# Shaping a minibinder against MftB

The binder covered a stretch of β-sheet, with its flanking loops and helical surface, on the mycofactocin system protein MftB from Chloroflexota. This site offered an exposed strand edge and hydrophobic patches bordered by charged side chains. The 94-residue minibinder laid its second and third helices against the sheet and paired its own strand with that edge.

Target sequence: MACRLADRVRVRKESWGLLFYLPARHRVCFVKSRDWLYPRHFDGTWTPGDIAADVARRTALPVEKVERCLYPLTDRLKKDRVITDEVR

Starting binder sequence: MSELLKKHLPEAEKAKKKLRKALAKAVKEYEKGPSKELFDKIFAIIAKGLRALIFVLAGNDDGNDEYFEIVSELLAEVLKEFGIYFYVLYFNDN

Modelled complex:
């Protein structure tokens, strides 16, 4: 299922990662992902697998290595309600 | 206190003071009349504060986890004053 930002969550690309703001929960989360992740990855058109493939292509890393890092992260972001895979 | 923080303490405190002042003003405005624009302004102020702390402590360093831990602690201290919980998720290839 494709990932998108949860409602009212904002994201910015910053040095060394992505900054997320969750105003309803009074939380700010920084994902220290260097240049692996970009806001476009969470626009609702990318599955976690699509993101992993994009990262692997751009970094010349094995996709399996990227998946091992990425999937726990996307699972945590879903748990924290930063992102969602629910259909709009 | 790490040697990195000791070396840059005056600059880090100045960056924290600037962030605190900007947040206090914007949060006060938001409390008087919440809006999407003020919400976006608050987020932009937080992002600017993060960038300022990274610049002071990391310079052009590649941002290893030790430096970022210090940046994160300083930012979290300020945001806590405004009831905002800040945390970091590390996405490292170990």
């Amino acid at each position: 299922m494709a990932c998108r930002l949860a409602d009212r969550v904002r994201v910015r690309k910053e040095s060394w990662g992505l900054l997320f703001y969750l105003p309803a929960r009074h939380r700010v989360c920084f994902v220290k992902s260097r240049d692996w992740l970009y806001p476009r990855h969470f626009d609702g058109t990318w599955t976690p697998g699509d993101i992993a493939a994009d990262v692997a292509r751009r970094t010349a890393l094995p996709v399996e290595k990227v998946e091992r890092c990425l999937y726990p992260l996307t699972d945590r972001l879903k748990k924290d309600r930063v992102i969602t895979d629910e259909v709009r | 206190m790490s040697e990195l923080l000791k070396k840059h303490l005056p600059e880090a405190e100045k960056a924290k003071k600037k962030l605190r002042k900007a947040l206090a003003k914007a949060v006060k405005e938001y409390e008087k009349g919440p809006s999407k624009e003020l919400f976006d302004k608050i987020f932009a102020i937080i992002a600017k504060g993060l960038r300022a702390l990274i610049f002071v402590l990391a310079g052009n360093d590649d941002g290893n986890d030790e430096y970022f831990e210090i940046v994160s602690e300083l930012l979290a201290e300020v945001l806590k004053e405004f009831g905002i919980y800040f945390y970091v998720l590390y996405f490292n290839d170990n």

All structures and binding effects described here were predicted by computation, and none was measured. Each candidate was built on and compared with the current lead, initially the starting design.

## D61M

The D61M candidate scored level with the starting design and was not kept. This loop aspartate only grazed target W16, and methionine found no lasting partner, so there was apparently little to gain or lose.

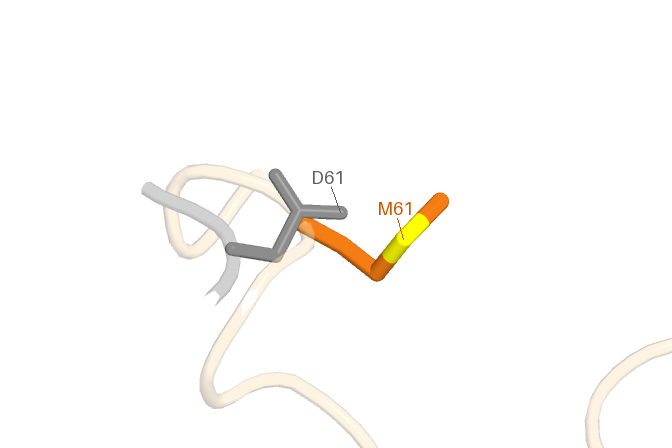
D61M is shown with the old side chain gray and the new one orange; target residues, blue in other close-ups, are too distant to appear. The close-ups each come from a single predicted structure, whose polar contacts are dashed; the text follows the consensus of the predictions, so the two can differ.

## I42K/L50S

Together, I42K and L50S scored far below the current lead. From the second helix, I42 had rested on target Y21, and L50 on target L19 and F30. Lysine hardly reached Y21, and serine only skimmed L19. Lost hydrophobic cover over the sheet was the likely cost, though neither substitution was tested alone.

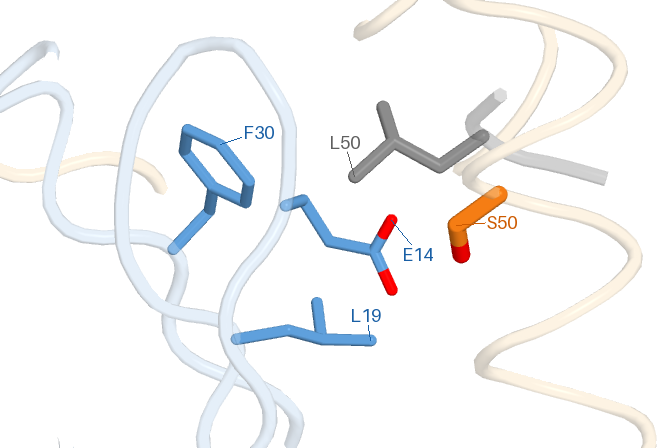
L50S is shown beside target E14, L19 and F30.

## F68L/Y85L

F68L/Y85L scored below the current lead, and the binder adopted a different pose. In the third helix, F68 had lain against target F30 and K32, whereas leucine made no stable contact. On the strand, position 85 switched its backbone hydrogen bonds from target H26 and V28 to V28 and F30, suggesting a slip in register.

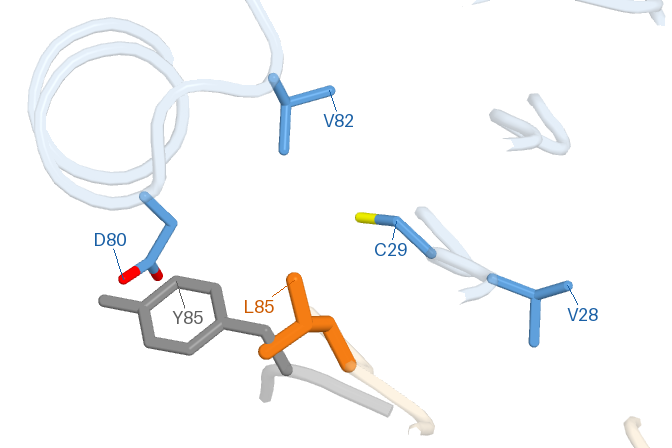
Y85L is shown near target V28, C29, D80 and V82, with the old binder superposed on the new pose.

## R51M/I54V

With R51M/I54V, the design scored far below the current lead. Methionine still touched target E14 and also reached W16, but could not reproduce arginine's salt bridge to E14. A turn along the second helix, the shorter valine lost isoleucine's hold on target W16. Either loss could have mattered.

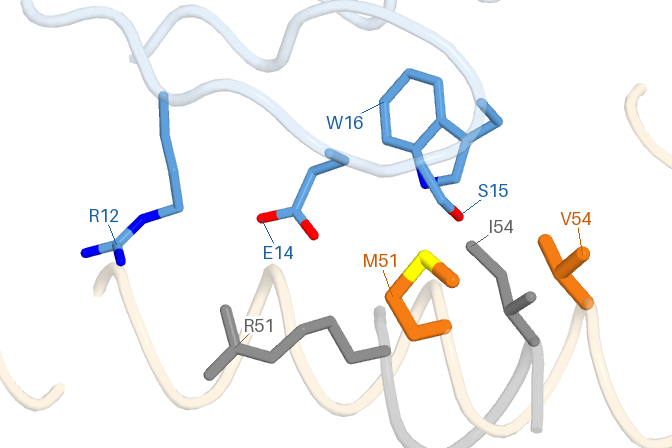
R51M and I54V appear with target R12, E14, S15 and W16.

## I84W/F91H

The I84W/F91H candidate scored far below the current lead. At loop position 84, tryptophan traded contacts with target R27 and V28 for packing and a hydrogen bond at H26. On the strand, histidine lost phenylalanine's contacts with target L70 and L73 and its backbone pairing with K32. A smaller, more polar ring probably suited that hydrophobic recess poorly.

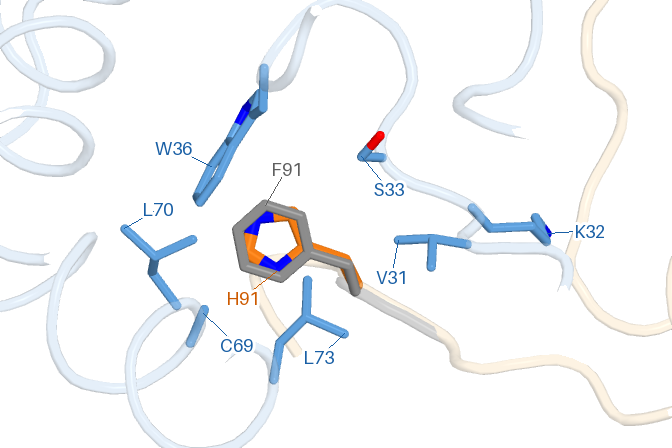
F91H is shown among target K32, S33, W36, C69, L70 and L73.

## Y85K/L89I

Y85K/L89I scored about even with the current lead, which stayed in place. Both strand positions preserved their backbone pairing, perhaps explaining the tolerance. Lysine still lay along target R27 despite their like charges, while isoleucine retained target C29, V31, L73 and R76 and gave up L77.

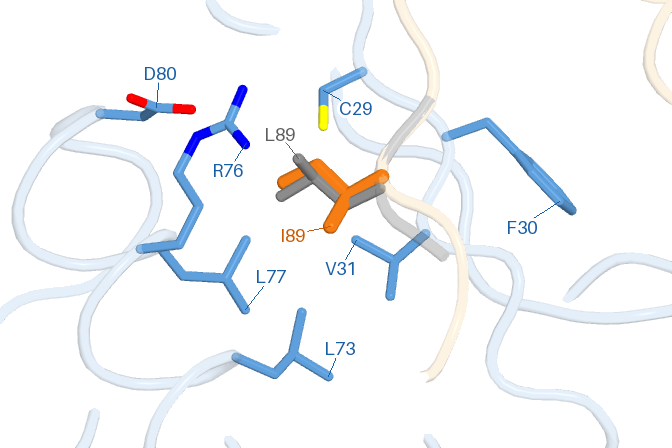
L89I is shown with target C29, V31, L73, R76 and L77.

## F86L/Y87F

The strand substitutions F86L/Y87F scored below the current lead. Leucine still met target V28 and F30, though with a smaller side chain. Phenylalanine at 87 kept the backbone pairing but lacked the hydroxyl that had hydrogen-bonded to target D80. The missing bond, the reduced bulk at 86, or both may have been responsible.

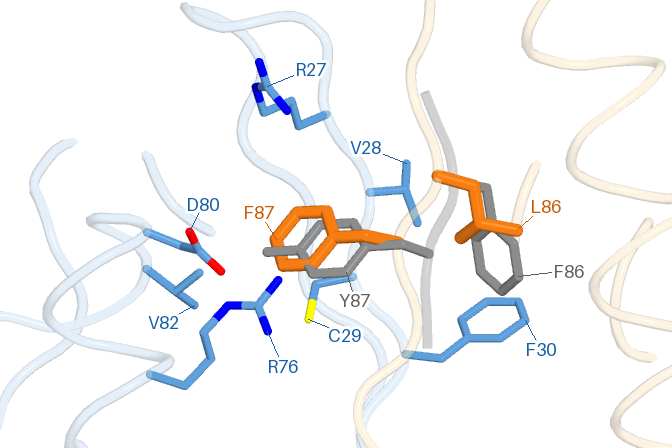
F86L and Y87F appear beside target V28, C29, F30 and D80.

## N64D

N64D scored much the same as the current lead and was left behind. The loop asparagine had only brushed target K32. Aspartate brushed K32 and W16 without forming a salt bridge, so its charge seemed to add little.

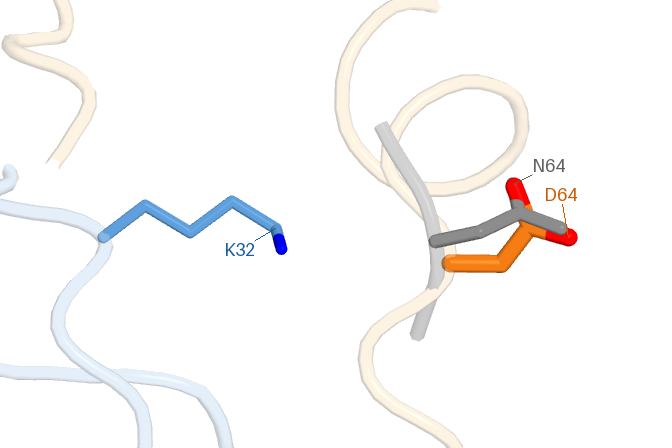
N64D is shown near target K32.

## F43K/F86M

Combining F43K with F86M gave a candidate that scored far below the current lead. From the second helix, F43 had spread across target R10, V11, R12, L19, F20 and Y21. Lysine retained only R10 and Y21 and brought positive charge close to that arginine. Methionine at 86 still met target V28 and F30, so the contacts pointed toward position 43, although the pair did not isolate it.

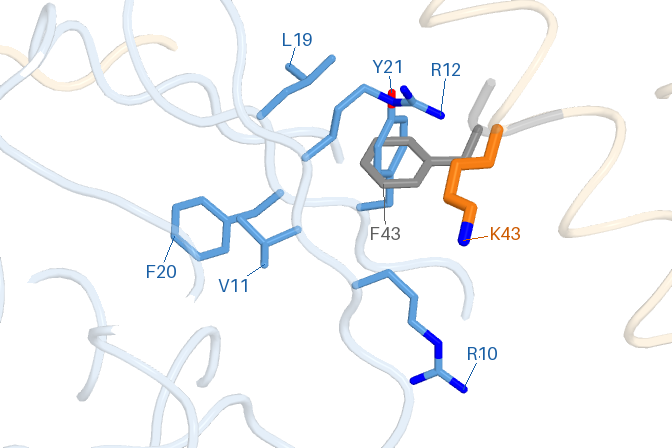
F43K is shown against target R10, V11, R12, L19, F20 and Y21.

## D61E/L89S

D61E/L89S scored below the current lead. Glutamate stayed at the fringe of target W16, as aspartate had. Serine maintained the strand's backbone bonds at 89 but surrendered leucine's packing with target C29, V31, L73, R76 and L77, and binder F91 lost its pairing with target K32. Position 89 appeared to need hydrophobic bulk as well as backbone bonds.

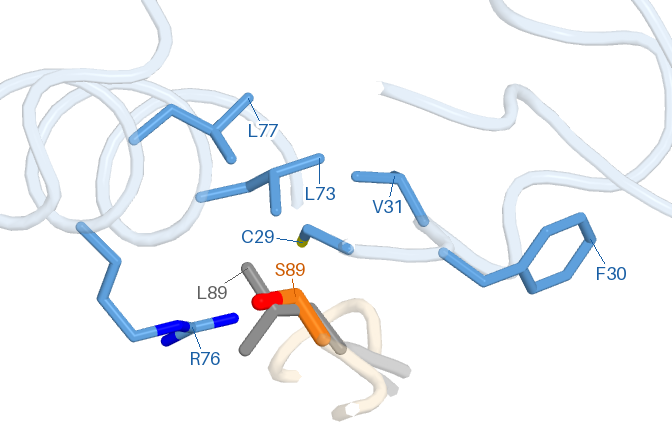
L89S appears with target C29, V31, L73, R76 and L77.

## F43Y

On its own, F43Y scored below the current lead. Tyrosine added hydrogen bonds to the backbone of target R12 and L19 but lost phenylalanine's contacts with V11 and F20. Burying a hydroxyl strips it of water, and the new bonds may not have repaid that cost and the altered fit.

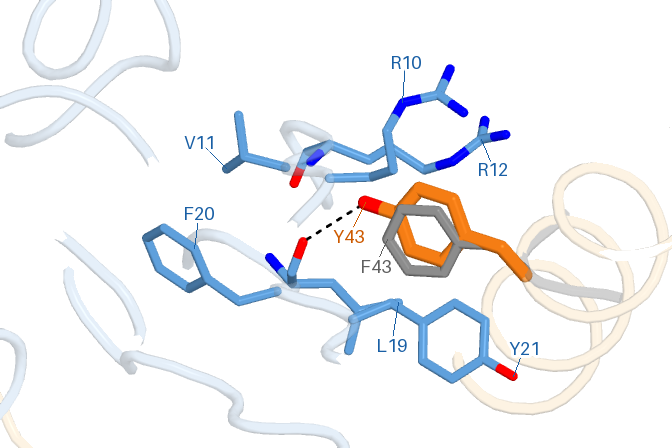
F43Y is shown beside target R10, V11, R12, L19, F20 and Y21.

## R51W

The single substitution R51W scored below the current lead. Arginine had formed a salt bridge with target E14, while tryptophan settled against nothing on the target. That bridge was presumably worth more than any repulsion from nearby target R12, consistent with the earlier methionine candidate.

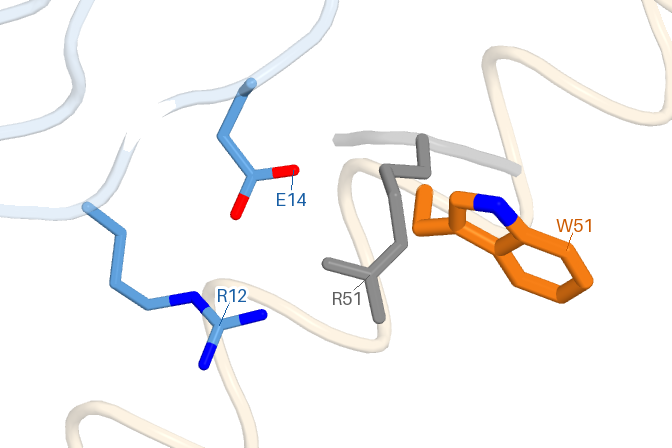
R51W is shown with target R12 and E14.

## L50K/D93L

L50K/D93L scored above the current lead and replaced it. In the binder's C-terminal loop, D93 had scarcely reached target R34 and C69. Leucine nestled among target W36, L61, V66 and C69, with a backbone hydrogen bond to K65, plausibly extending the hydrophobic interface.

Lysine at 50 gave up target L19 but hydrogen-bonded to the backbone of S15. Unlike serine, it also kept contact with F30, probably through its long aliphatic stem. The contributions of the two substitutions were not separated.

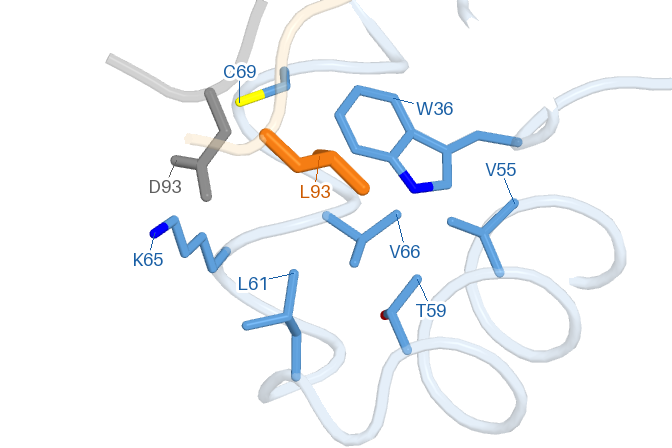
D93L is shown among target W36, L61, K65, V66 and C69.

## A47Y/Y67F

Added to that design, A47Y/Y67F scored below the current lead. Tyrosine reached beyond alanine's contact with target R12 to E14 and L19, and F67 in the third helix engaged target W16 more fully than Y67 had. However, binder F43 lost target F20, and binder K50 lost its bond to target S15. The bulkier residue at 47 may have disturbed its neighbors on the second helix.

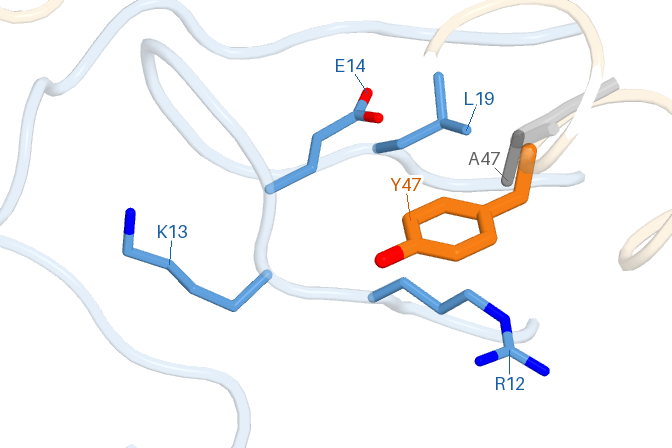
A47Y appears beside target R12, K13, E14 and L19.

## Y67A/L89I

The Y67A/L89I candidate scored above the current lead, and both substitutions were carried forward. Alanine, like tyrosine, only grazed target W16, while isoleucine kept the strand pairing and lost target L77. Binder A58 gained contact with W16 as binder N64 and D65 lost interactions there, and the bond from binder K50 to target S15 disappeared. These contacts did not clearly explain the gain.

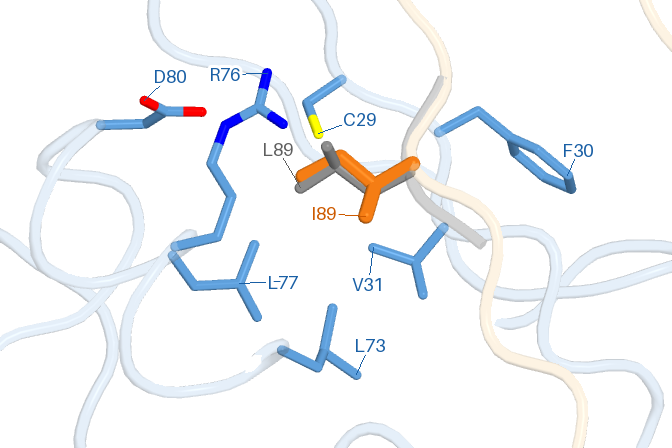
L89I is shown against target C29, F30, L73, R76 and L77.

## F39E

F39E scored above the current lead and took its place. On the second helix, phenylalanine had leaned against target R8 and P23. Glutamate kept the P23 contact and formed salt bridges with target R8 and R10, so charge complementarity was the likely benefit. Binder Y30 also gained a hydrogen bond to R8, and binder K36 a backbone hydrogen bond to R10.

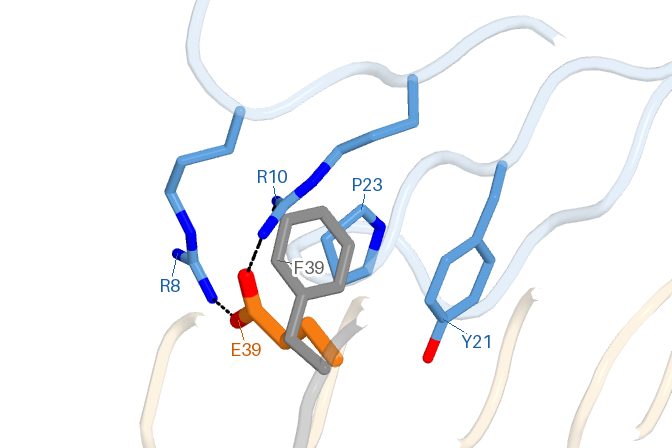
F39E is shown with target R8, R10, Y21 and P23.

## A22P/L93P

A22P/L93P scored on a par with the current lead and was not adopted. Position 22, in the first helix, had no persistent target contact before or after. Proline at 93 covered target W36, L61, V66 and C69 just as leucine had, suggesting that this patch accepted more than one nonpolar shape.

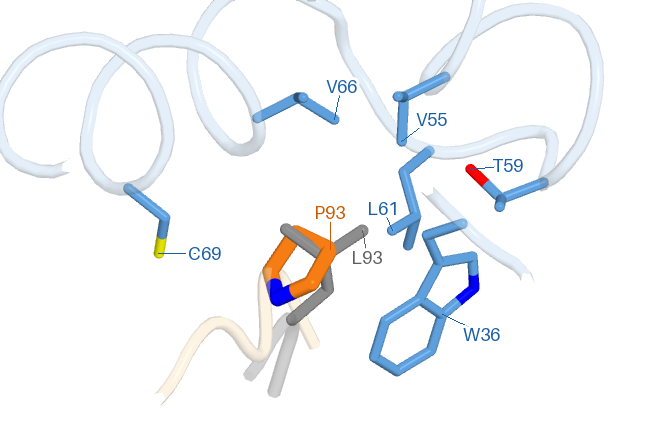
L93P appears among target W36, L61, V66 and C69.

## L50K/D93L, Y67A/L89I and F39E together

The best design overall carried F39E/L50K/Y67A/L89I/D93L and scored far above the start, with a confidently predicted interface.

Final binder sequence: MSELLKKHLPEAEKAKKKLRKALAKAVKEYEKGPSKELEDKIFAIIAKGKRALIFVLAGNDDGNDEAFEIVSELLAEVLKEFGIYFYVIYFNLN

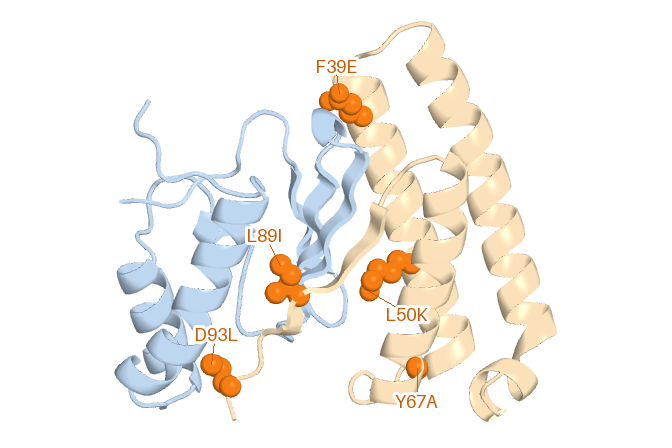
The final complex is shown with the target pale blue, the binder pale orange and side chains that differ from the start as orange spheres.

## What MftB wanted from a binder

The predictions favored a strand paired through binder positions 85, 87, 89 and 91 with the target edge from H26 to K32. Its preferred side chains were F86, Y87 with its hydroxyl toward target D80, leucine or isoleucine at 89, and F91 against target L70 and L73. Beyond it, leucine or proline at 93 suited the hydrophobic patch around target W36.

On the helices, the models favored phenylalanine at 43, glutamate at 39 facing target R8 and R10, and arginine at 51 facing target E14. Evidence from paired substitutions also supported keeping binder I42, I54 and F68, a small residue at 47, and a side chain at 50 long enough to reach target F30.

The changes to avoid, by these predictions, were polar groups at 43, 89 or 91, shortened hydrophobic anchors and loss of the salt bridge to target E14. Charge was favored where it met an opposite charge, while the substitutions tried alone at peripheral binder positions 61 and 64 made little difference.